Residue replacements in a minibinder for an H-type lectin domain-containing protein

The target is an H-type lectin domain-containing protein from Nocardiopsis.

Target sequence: MSMYPWRAGEVITAERLTAGMQRGMVAVELTEEIENTGSNNNQWANTYRRGSVRVTFDVPFAEVPTIQVTPRTNSPGVFLEASYTDVSTTGVTIFAARGNTTATNVDWLAIGRPAL

Starting minibinder sequence: HSLMEMLKNLTKEQAENFLEALYEFIMNQPESEDEPIPLQILLDIMQAIMQGEYYKIAGYYKKLLEYFSEEQREEAEKEMKEVLQ

Backbone model:
């Protein structure tokens, strides 16, 4: 497959789509263990884990893109969070937190004008 | 057949081609100072495709049309039909 970044104000064909609509999946290592000191009637272990990872876009955007993240789980209903921060034209930091494992996969989507 | 009928039975490849064409159409429209076309709806379509939920695309496209002028709707329908056959 061949991908070309050719959207700089020109009419473009479908074969050049990926520069402005990028996606992937990243495994976020949950290296930090956090003590949950809130309610004592809900917890035995009273901890959860969190971490982050920086994703660099294959092709930079001309402006800061719109981002969406979605965590993957085989255990729905367990505490699970994904979010993002520090969005730039070149990348995004993806954050995840979870109560029952040391890593979690996060799907990410980015859309905007490519830098070309 | 109408574009909305065509959107009810998309294959994965057709859904991806539709999204690509729709992105290109939107990016080639004049910028509106009053009501910019929301790229979030394109993200919703991307997510539906990733989850294999192609049936949701018709509804997202219908919402997106609310941001198009009459002329844009006609042009978009013509172009998207060509992409889908």
């Amino acid at each position: 497959m061949s991908m070309y970044p050719w959207r700089a104000g020109e009419v473009i064909t479908a074969e050049r789509l990926t520069a402005g609509m990028q996606r992937g999946m990243v495994a976020v290592e949950l290296t930090e263990e956090i003590e949950n000191t809130g309610s004592n009637n809900n917890q035995w272990a009273n901890t959860y884990r969190r971490g982050s990872v920086r994703v660099t876009f294959d092709v930079p955007f001309a402006e800061v893109p719109t981002i969406q993240v979605t965590p993957r789980t085989n255990s729905p209903g367990v505490f699970l969070e994904a979010s993002y921060t520090d969005v730039s034209t070149t990348g995004v930091t993806i954050f995840a937190a979870r109560g029952n494992t040391t890593a979690t996969n996060v799907d990410w989507l980015a859309i905007g004008r490519p830098a070309l | 057949h109408s574009l909305m009928e065509m959107l009810k039975n998309l294959t994965k490849e057709q859904a991806e081609n539709f999204l690509e064409a729709l992105y290109e159409f939107i990016m080639n429209q004049p910028e509106s100072e009053d009501e910019p076309i929301p790229l979030q709806i394109l993200l919703d379509i991307m997510q539906a495709i990733m989850q294999g939920e192609y049936y949701k695309i018709a509804g997202y496209y219908k919402k997106l049309l609310e941001y198009f002028s009459e002329e844009q709707r006609e042009e978009a329908e013509k172009e998207m039909k060509e992409v889908l056959q």

Every structure and every effect on binding described here is a computed prediction rather than an experimental measurement.

Design 1 makes the replacement Leu39Val in the starting binder, and the predicted effect is strongly negative. Leu39, in the binder's third helix, rests against target Ile111. Valine is shorter and less suited to a helix, so it may lose that contact or unsettle the backbone. The variant cannot be placed reliably on the target, which leaves both explanations as inferences.

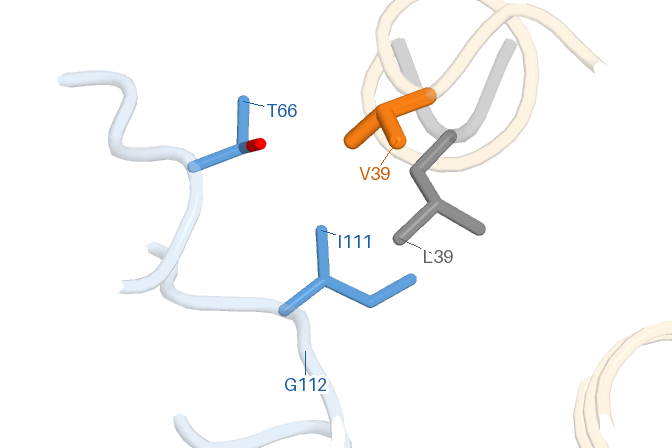
Leu39Val overlaid on the earlier pose, with the old side chain gray, the new one orange, and target Thr66, Ile111 and Gly112 blue. Dashes in these pictures mark polar contacts in a single prediction; the text follows the consensus of the predictions, so the two can differ.

Design 2, Glu16Asp/Gln47Asn, is expected to reduce affinity. Binder Glu16, in the second helix, forms a salt bridge with target Arg23, and Gln47, in the third, hydrogen bonds to target Gln68. Each replacement keeps the functional group but removes a methylene. The new pose is uncertain, though a shortfall in reach at either site is plausible.

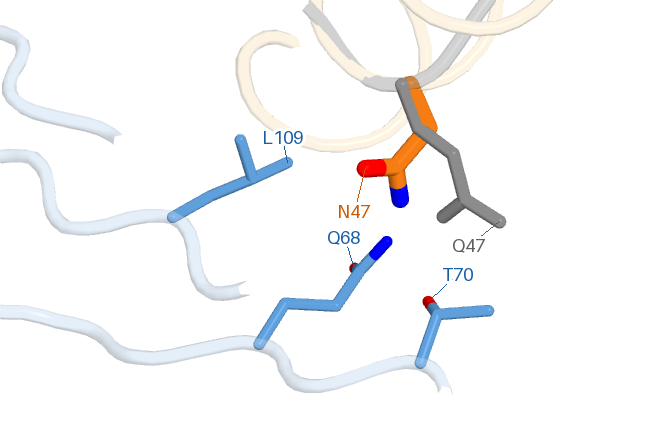
Gln47Asn overlaid on the earlier pose, near target Gln68, Thr70 and Leu109.

Design 3 combines Tyr23Val/Met27Gln/Leu43Ile, with a strongly negative predicted effect. In the second helix, Tyr23 lies against target Leu17, Gly20, Met21 and Ile111 and hydrogen bonds to the Gly112 backbone. Binder Met27 covers target Gly112 and Arg113, while Leu43, in the third helix, meets target Thr66, Leu109 and Ile111. No dependable complex emerges. Losing the tyrosine ring and hydroxyl looks costly, but the replacements cannot be judged separately.

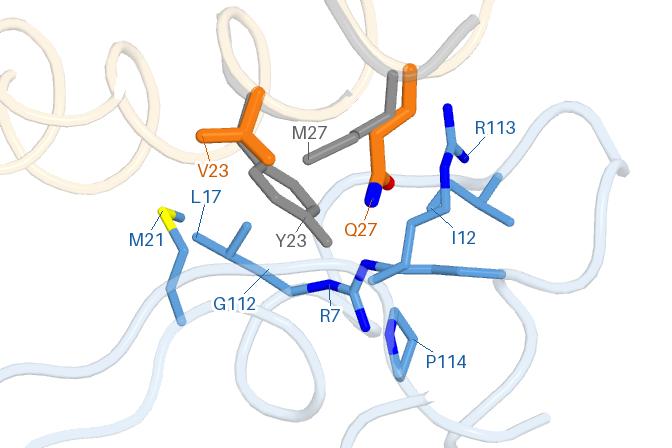
Tyr23Val/Met27Gln on the earlier pose, with target residues including Leu17, Met21, Gly112 and Arg113.

Design 4 carries Glu24Ala/Met46Tyr and is expected to reduce affinity. Binder Glu24, in the second helix, touches target Ile12, and Met46, in the third, contacts target Met21 and Leu109. Alanine offers less surface, and a rigid ring may fit poorly where flexible methionine sat. The modelled arrangement is too doubtful to tell which matters.

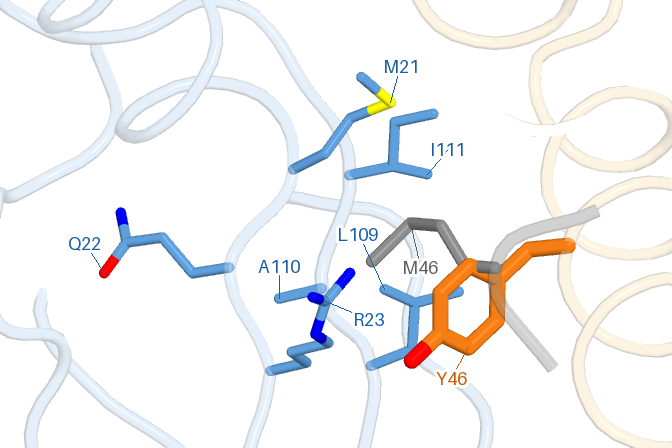
Met46Tyr among target residues including Met21, Arg23, Leu109 and Ile111.

For design 5, Met50Pro, the predicted effect is large and negative. Met50 extends from the binder's third helix across target Arg23, Asp107 and Leu109. The variant has no trustworthy placement. Proline lacks both methionine's reach and the backbone NH that a helix needs, so it probably harms packing and local structure together.

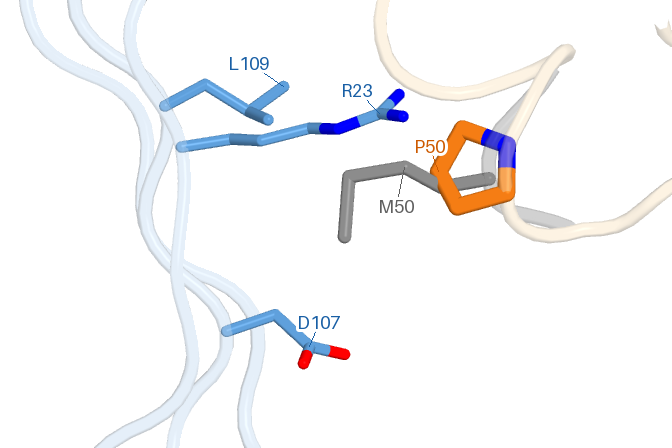
Met50Pro superimposed on the earlier pose, beside target Arg23, Asp107 and Leu109.

Design 6, Glu24Leu/Leu43Met, has a negative predicted effect. Glu24 loses its charge next to target Ile12, and Leu43 gives way to a longer side chain where it faced target Thr66, Leu109 and Ile111. The new contacts are unreliable, so the cause is unclear, but nonpolar character alone does not seem to suffice at these two sites.

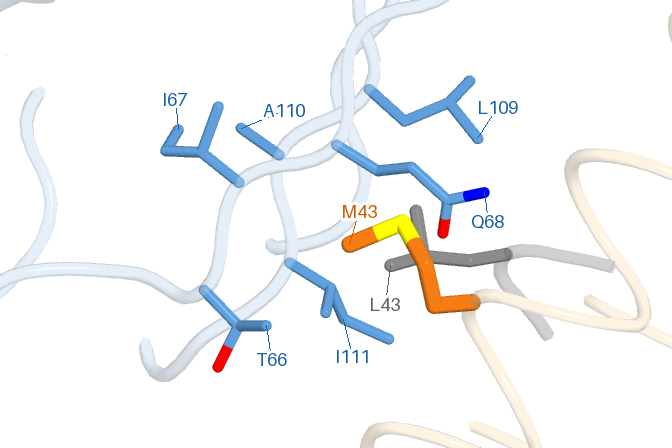
Leu43Met with target residues including Thr66, Gln68, Leu109 and Ile111.

Design 7 introduces Glu20Leu/Asn28Ile/Leu43Tyr and is expected to reduce affinity sharply. In the binder's second helix, Glu20 only grazes target Leu17 and Met21, and Asn28 has no lasting contact. Leu43 is much more engaged, so crowding of target Thr66, Leu109 and Ile111 by tyrosine is a reasonable suspicion. Neither a settled pose nor a single replacement confirms it.

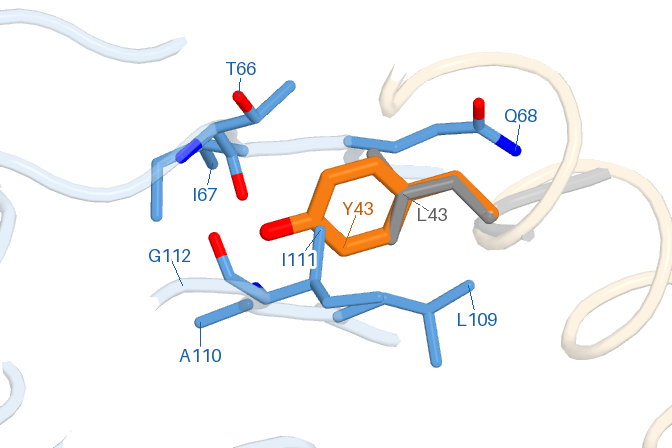
Leu43Tyr on the earlier pose, facing target Thr66, Gln68, Leu109 and Ile111.

In design 8, Met50Gln, the predicted effect is strongly negative. Glutamine is close to methionine in length and is comfortable in a helix, yet the binder's position becomes uncertain. Together with the proline result, this suggests that target Leu109 and the neighbouring Arg23 and Asp107 side chains need a long nonpolar partner at binder position 50.

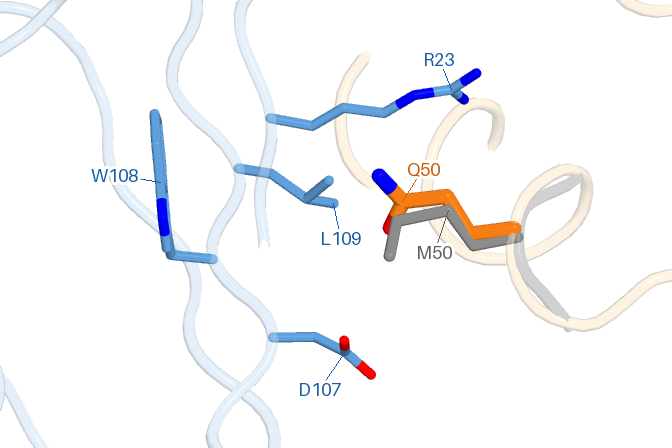
Met50Gln overlaid on the earlier pose, with target Arg23, Asp107, Trp108 and Leu109.

Design 9, Glu20Lys/Met27Trp/Leu43Tyr, is expected to reduce affinity greatly. Binder Met27 lies along target Gly112 and Arg113, with its backbone hydrogen bonded to the arginine. Tryptophan may be too bulky there, tyrosine may crowd the site Leu43 occupied, and lysine reverses a charge at the interface edge. Without a credible pose, blame cannot be assigned. The starting binder remains the current lead.

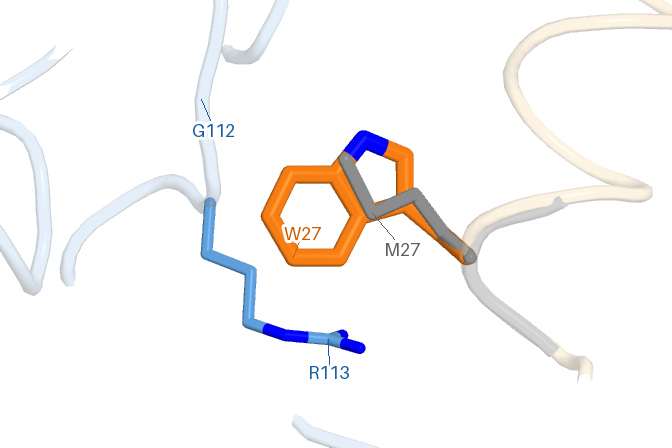
Met27Trp on the earlier pose, next to target Gly112 and Arg113.

Design 10 makes the replacement Asp44Asn, and the predicted effect is positive. This third-helix residue only brushes target Gln68 both before and after, so the contacts do not explain the gain. One possibility is that a neutral amide is easier than a carboxylate to shield from water at the interface. This design becomes the current lead.

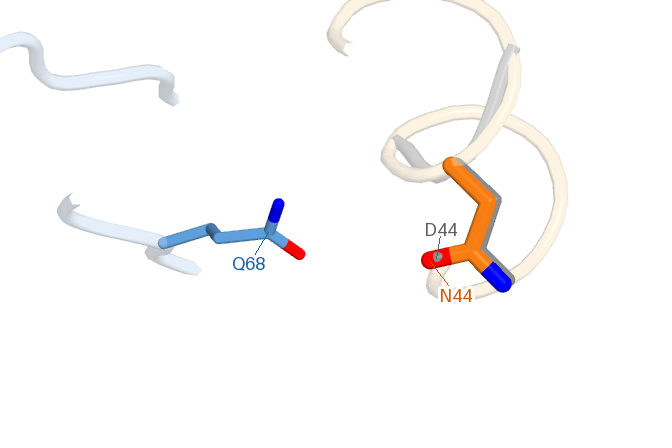
Asp44Asn beside target Gln68.

Design 11 adds Leu42Asp/Met46Leu/Gln47Asn to that lead, with a strongly negative predicted effect. All three lie in the third helix. In the current lead, Leu42 contacts target Ile111, Met46 contacts target Met21 and Leu109, and Gln47 hydrogen bonds to target Gln68 and Thr70. The variant's binding geometry is unresolved. A charge against isoleucine is probably unfavorable, and the other two side chains lose reach.

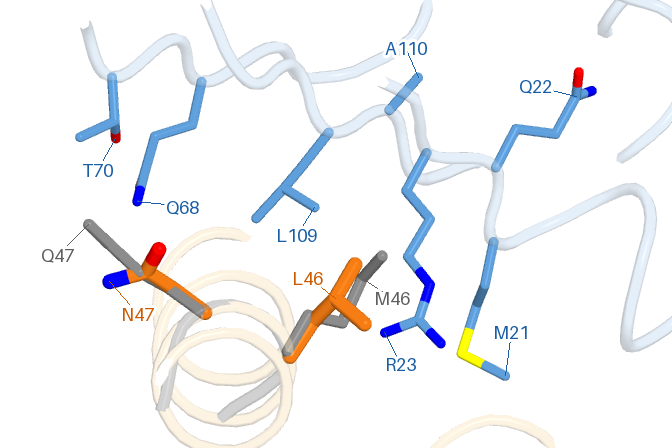
Met46Leu/Gln47Asn on the earlier pose, with target residues including Met21, Gln68, Thr70 and Leu109.

Design 12, Leu19Met/Leu43Tyr/Gln47His, is expected to reduce affinity by a wide margin. It alters the contact of second-helix Leu19 with target Met21, the fit of Leu43 against target Thr66, Ile67, Leu109 and Ile111, and the hydrogen bonding of binder Gln47. No reliable placement results. Tyrosine at position 43 again accompanies a large loss, though always alongside other replacements.

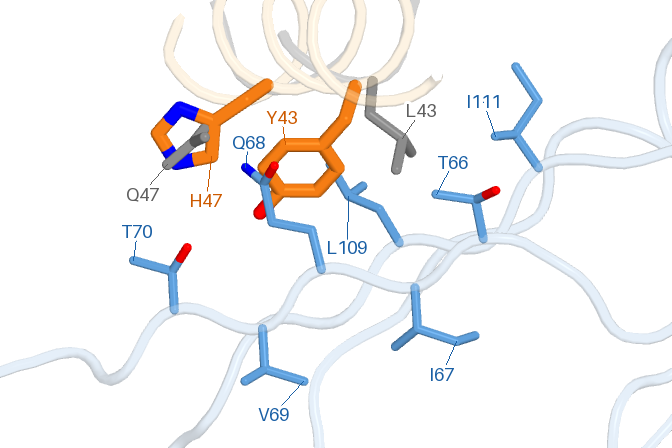
Leu43Tyr/Gln47His on the earlier pose, near target Thr66 through Thr70, Leu109 and Ile111.

For design 13, Glu20Tyr, the predicted effect is negative. Where glutamate made only glancing contact with target Leu17 and Met21, the tyrosine settles against target Leu17, Thr18 and Met21. The contacts do not account for the loss, and they show that more packing need not improve a prediction.

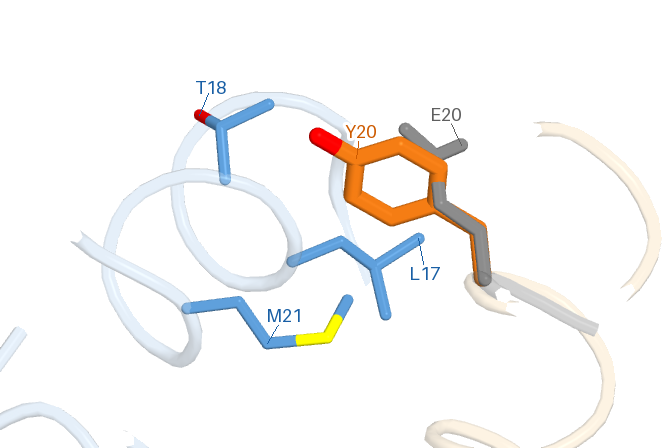
Glu20Tyr with target Leu17, Thr18 and Met21.

Design 14, Leu42Met, is expected to reduce affinity substantially. Binder Leu42 sits against target Ile111, and although methionine is also nonpolar, the complex is no longer well defined. The position seems to depend on leucine's branched shape, either for that contact or for holding the binder's own helices together.

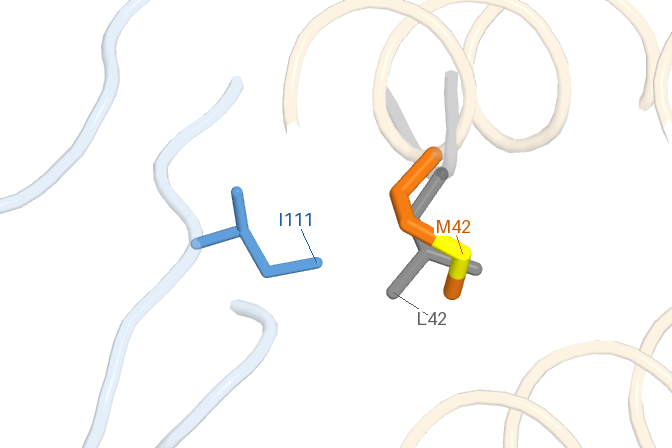
Leu42Met superimposed on the earlier pose, beside target Ile111.

Design 15 combines Tyr23Trp/Leu39Tyr/Gln40Ser, and the predicted effect is strongly negative. Tryptophan lacks the hydroxyl with which Tyr23 can bond to the target Gly112 backbone, and serine is probably too short to keep the hydrogen bond from third-helix Gln40 to target Gln68. Binder Leu39, now only skimming target Thr66, Ile111 and Gly112, becomes much larger. The pose is doubtful, and any of these could contribute.

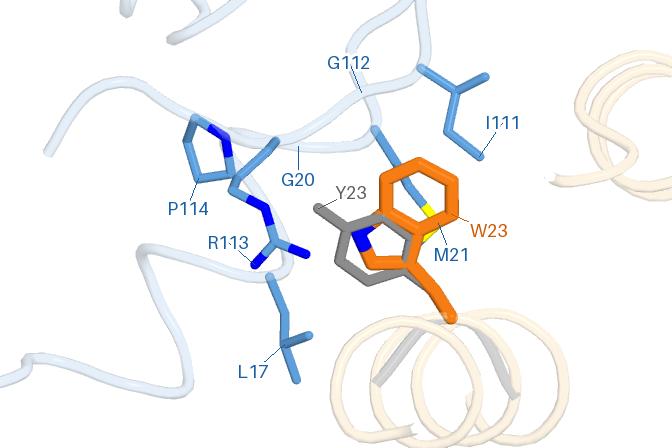
Tyr23Trp on the earlier pose, among target residues including Leu17, Gly20, Met21, Ile111 and Gly112.

Design 16 combines Lys12Glu/Glu20Tyr/Leu43Ala and is expected to enhance affinity. Position 12, in the second helix, has no persistent target contact in either form. Tyr20 lies against target Leu17 and Met21 and hydrogen bonds to target Arg23. Ala43 gives up leucine's broad contact and touches target Gln68. Elsewhere, binder Met46 gains contact with target Arg23, and binder Gln51 gains a hydrogen bond to target Asp107.

Glu20Tyr alone was unfavorable, so the gain depends on at least one of its companions. A small residue at position 43 may let the third helix settle differently, but no design isolates that effect. All three replacements pass into the new current lead.

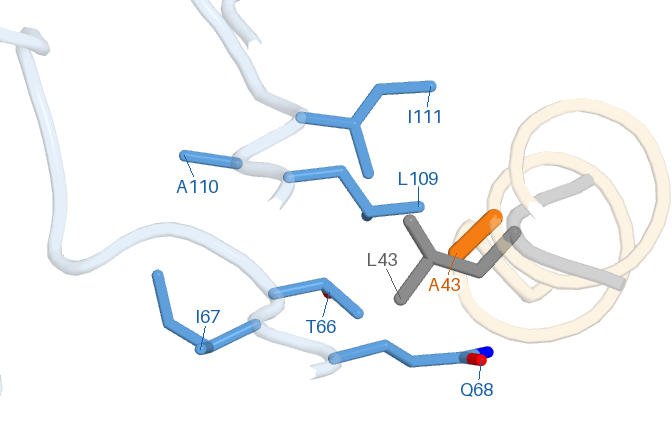
Leu43Ala with target residues including Thr66, Gln68, Leu109 and Ile111.

In design 17, Leu42Pro, the predicted effect is large and negative. Proline removes the side chain that met target Ile111 and probably distorts the third helix, and the binder cannot be positioned with confidence. Since methionine also fared badly here, the loss of leucine itself may matter as well as the backbone strain.

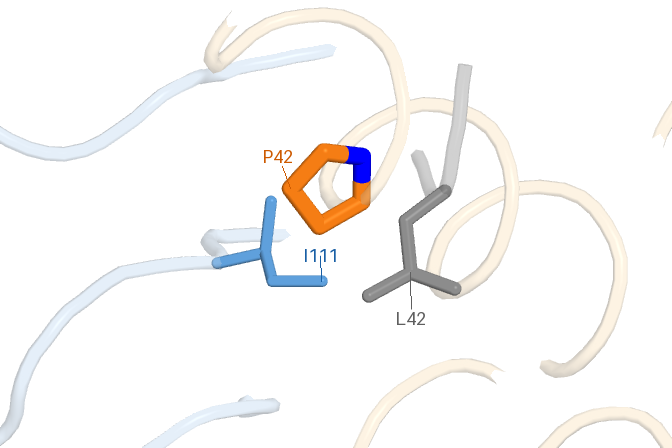
Leu42Pro overlaid on the earlier pose, next to target Ile111.

Design 18, Asp34Asn/Pro38Arg, has a positive predicted effect. Neither position, early in the third helix, holds a steady target contact before or after. Nearby, however, binder Glu35 gains a salt bridge with target Arg113, while binder Leu39 loses its packing against target Ile111. The benefit appears indirect, perhaps through altered helix geometry or local charge, and cannot be credited to either replacement alone. Both are kept.

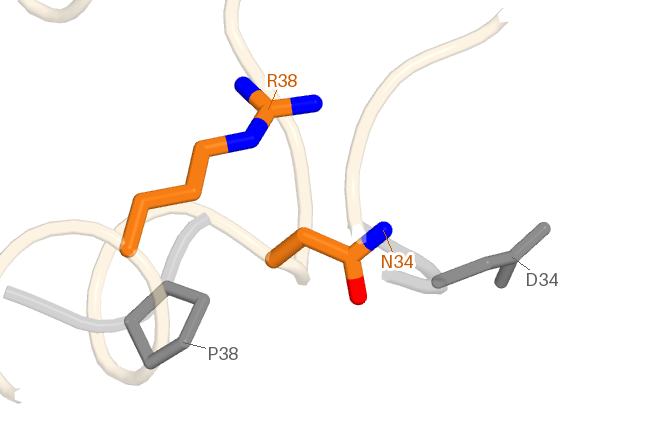
Asp34Asn/Pro38Arg with the old binder overlaid on the new pose, and no target residue near enough to draw.

Design 18 is the best overall. It carries Lys12Glu/Glu20Tyr/Asp34Asn/Pro38Arg/Leu43Ala/Asp44Asn, has a confidently modelled interface, and is predicted to bind far better than the starting binder.

Final sequence: HSLMEMLKNLTEEQAENFLYALYEFIMNQPESENEPIRLQILANIMQAIMQGEYYKIAGYYKKLLEYFSEEQREEAEKEMKEVLQ

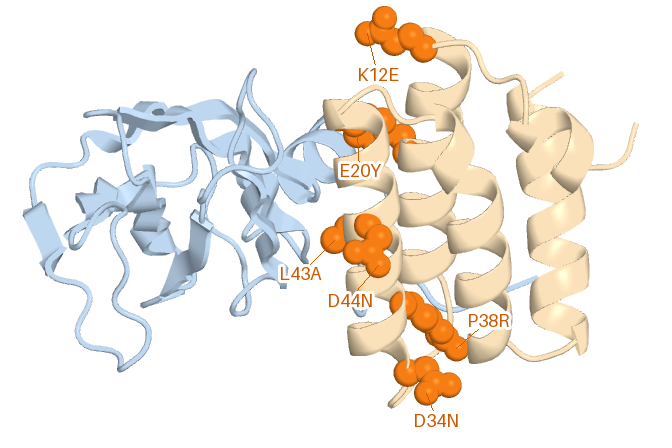
The whole final complex, with the target pale blue, the binder pale orange, and side chains that differ from the start as orange spheres.

The predictions favor a binder whose second and third helices cover the nonpolar surface formed by target Leu17, Met21, Leu109 and Ile111. On the binder, Leu19, Tyr20, Tyr23, Leu42, Met46 and Met50 supply that cover, with Tyr23 also bonding to the target Gly112 backbone. Glu24 adds contact with target Leu17, and Met27 with target Arg113. Single replacements give the clearest support to leucine at 42 and methionine at 50, and to leucine over valine at 39, although its packing is eventually lost. Tyrosine at 20 and alanine at 43 are supported only in combination.

Around this core, the models favor polar side chains that can reach their partners: Glu16 to target Arg23, Glu35 to target Arg113, Asn44 to target Gln68, Gln47 to target Thr70, and Gln51 to target Asp107. They disfavor proline at 42 or 50, an amide at 50, and aspartate in place of asparagine at 44. Less directly, the combined replacements argue against shortening the polar side chains at 16, 40 and 47, placing a charge at 42, exchanging Tyr23, or putting bulky rings at 27, 43 and 46.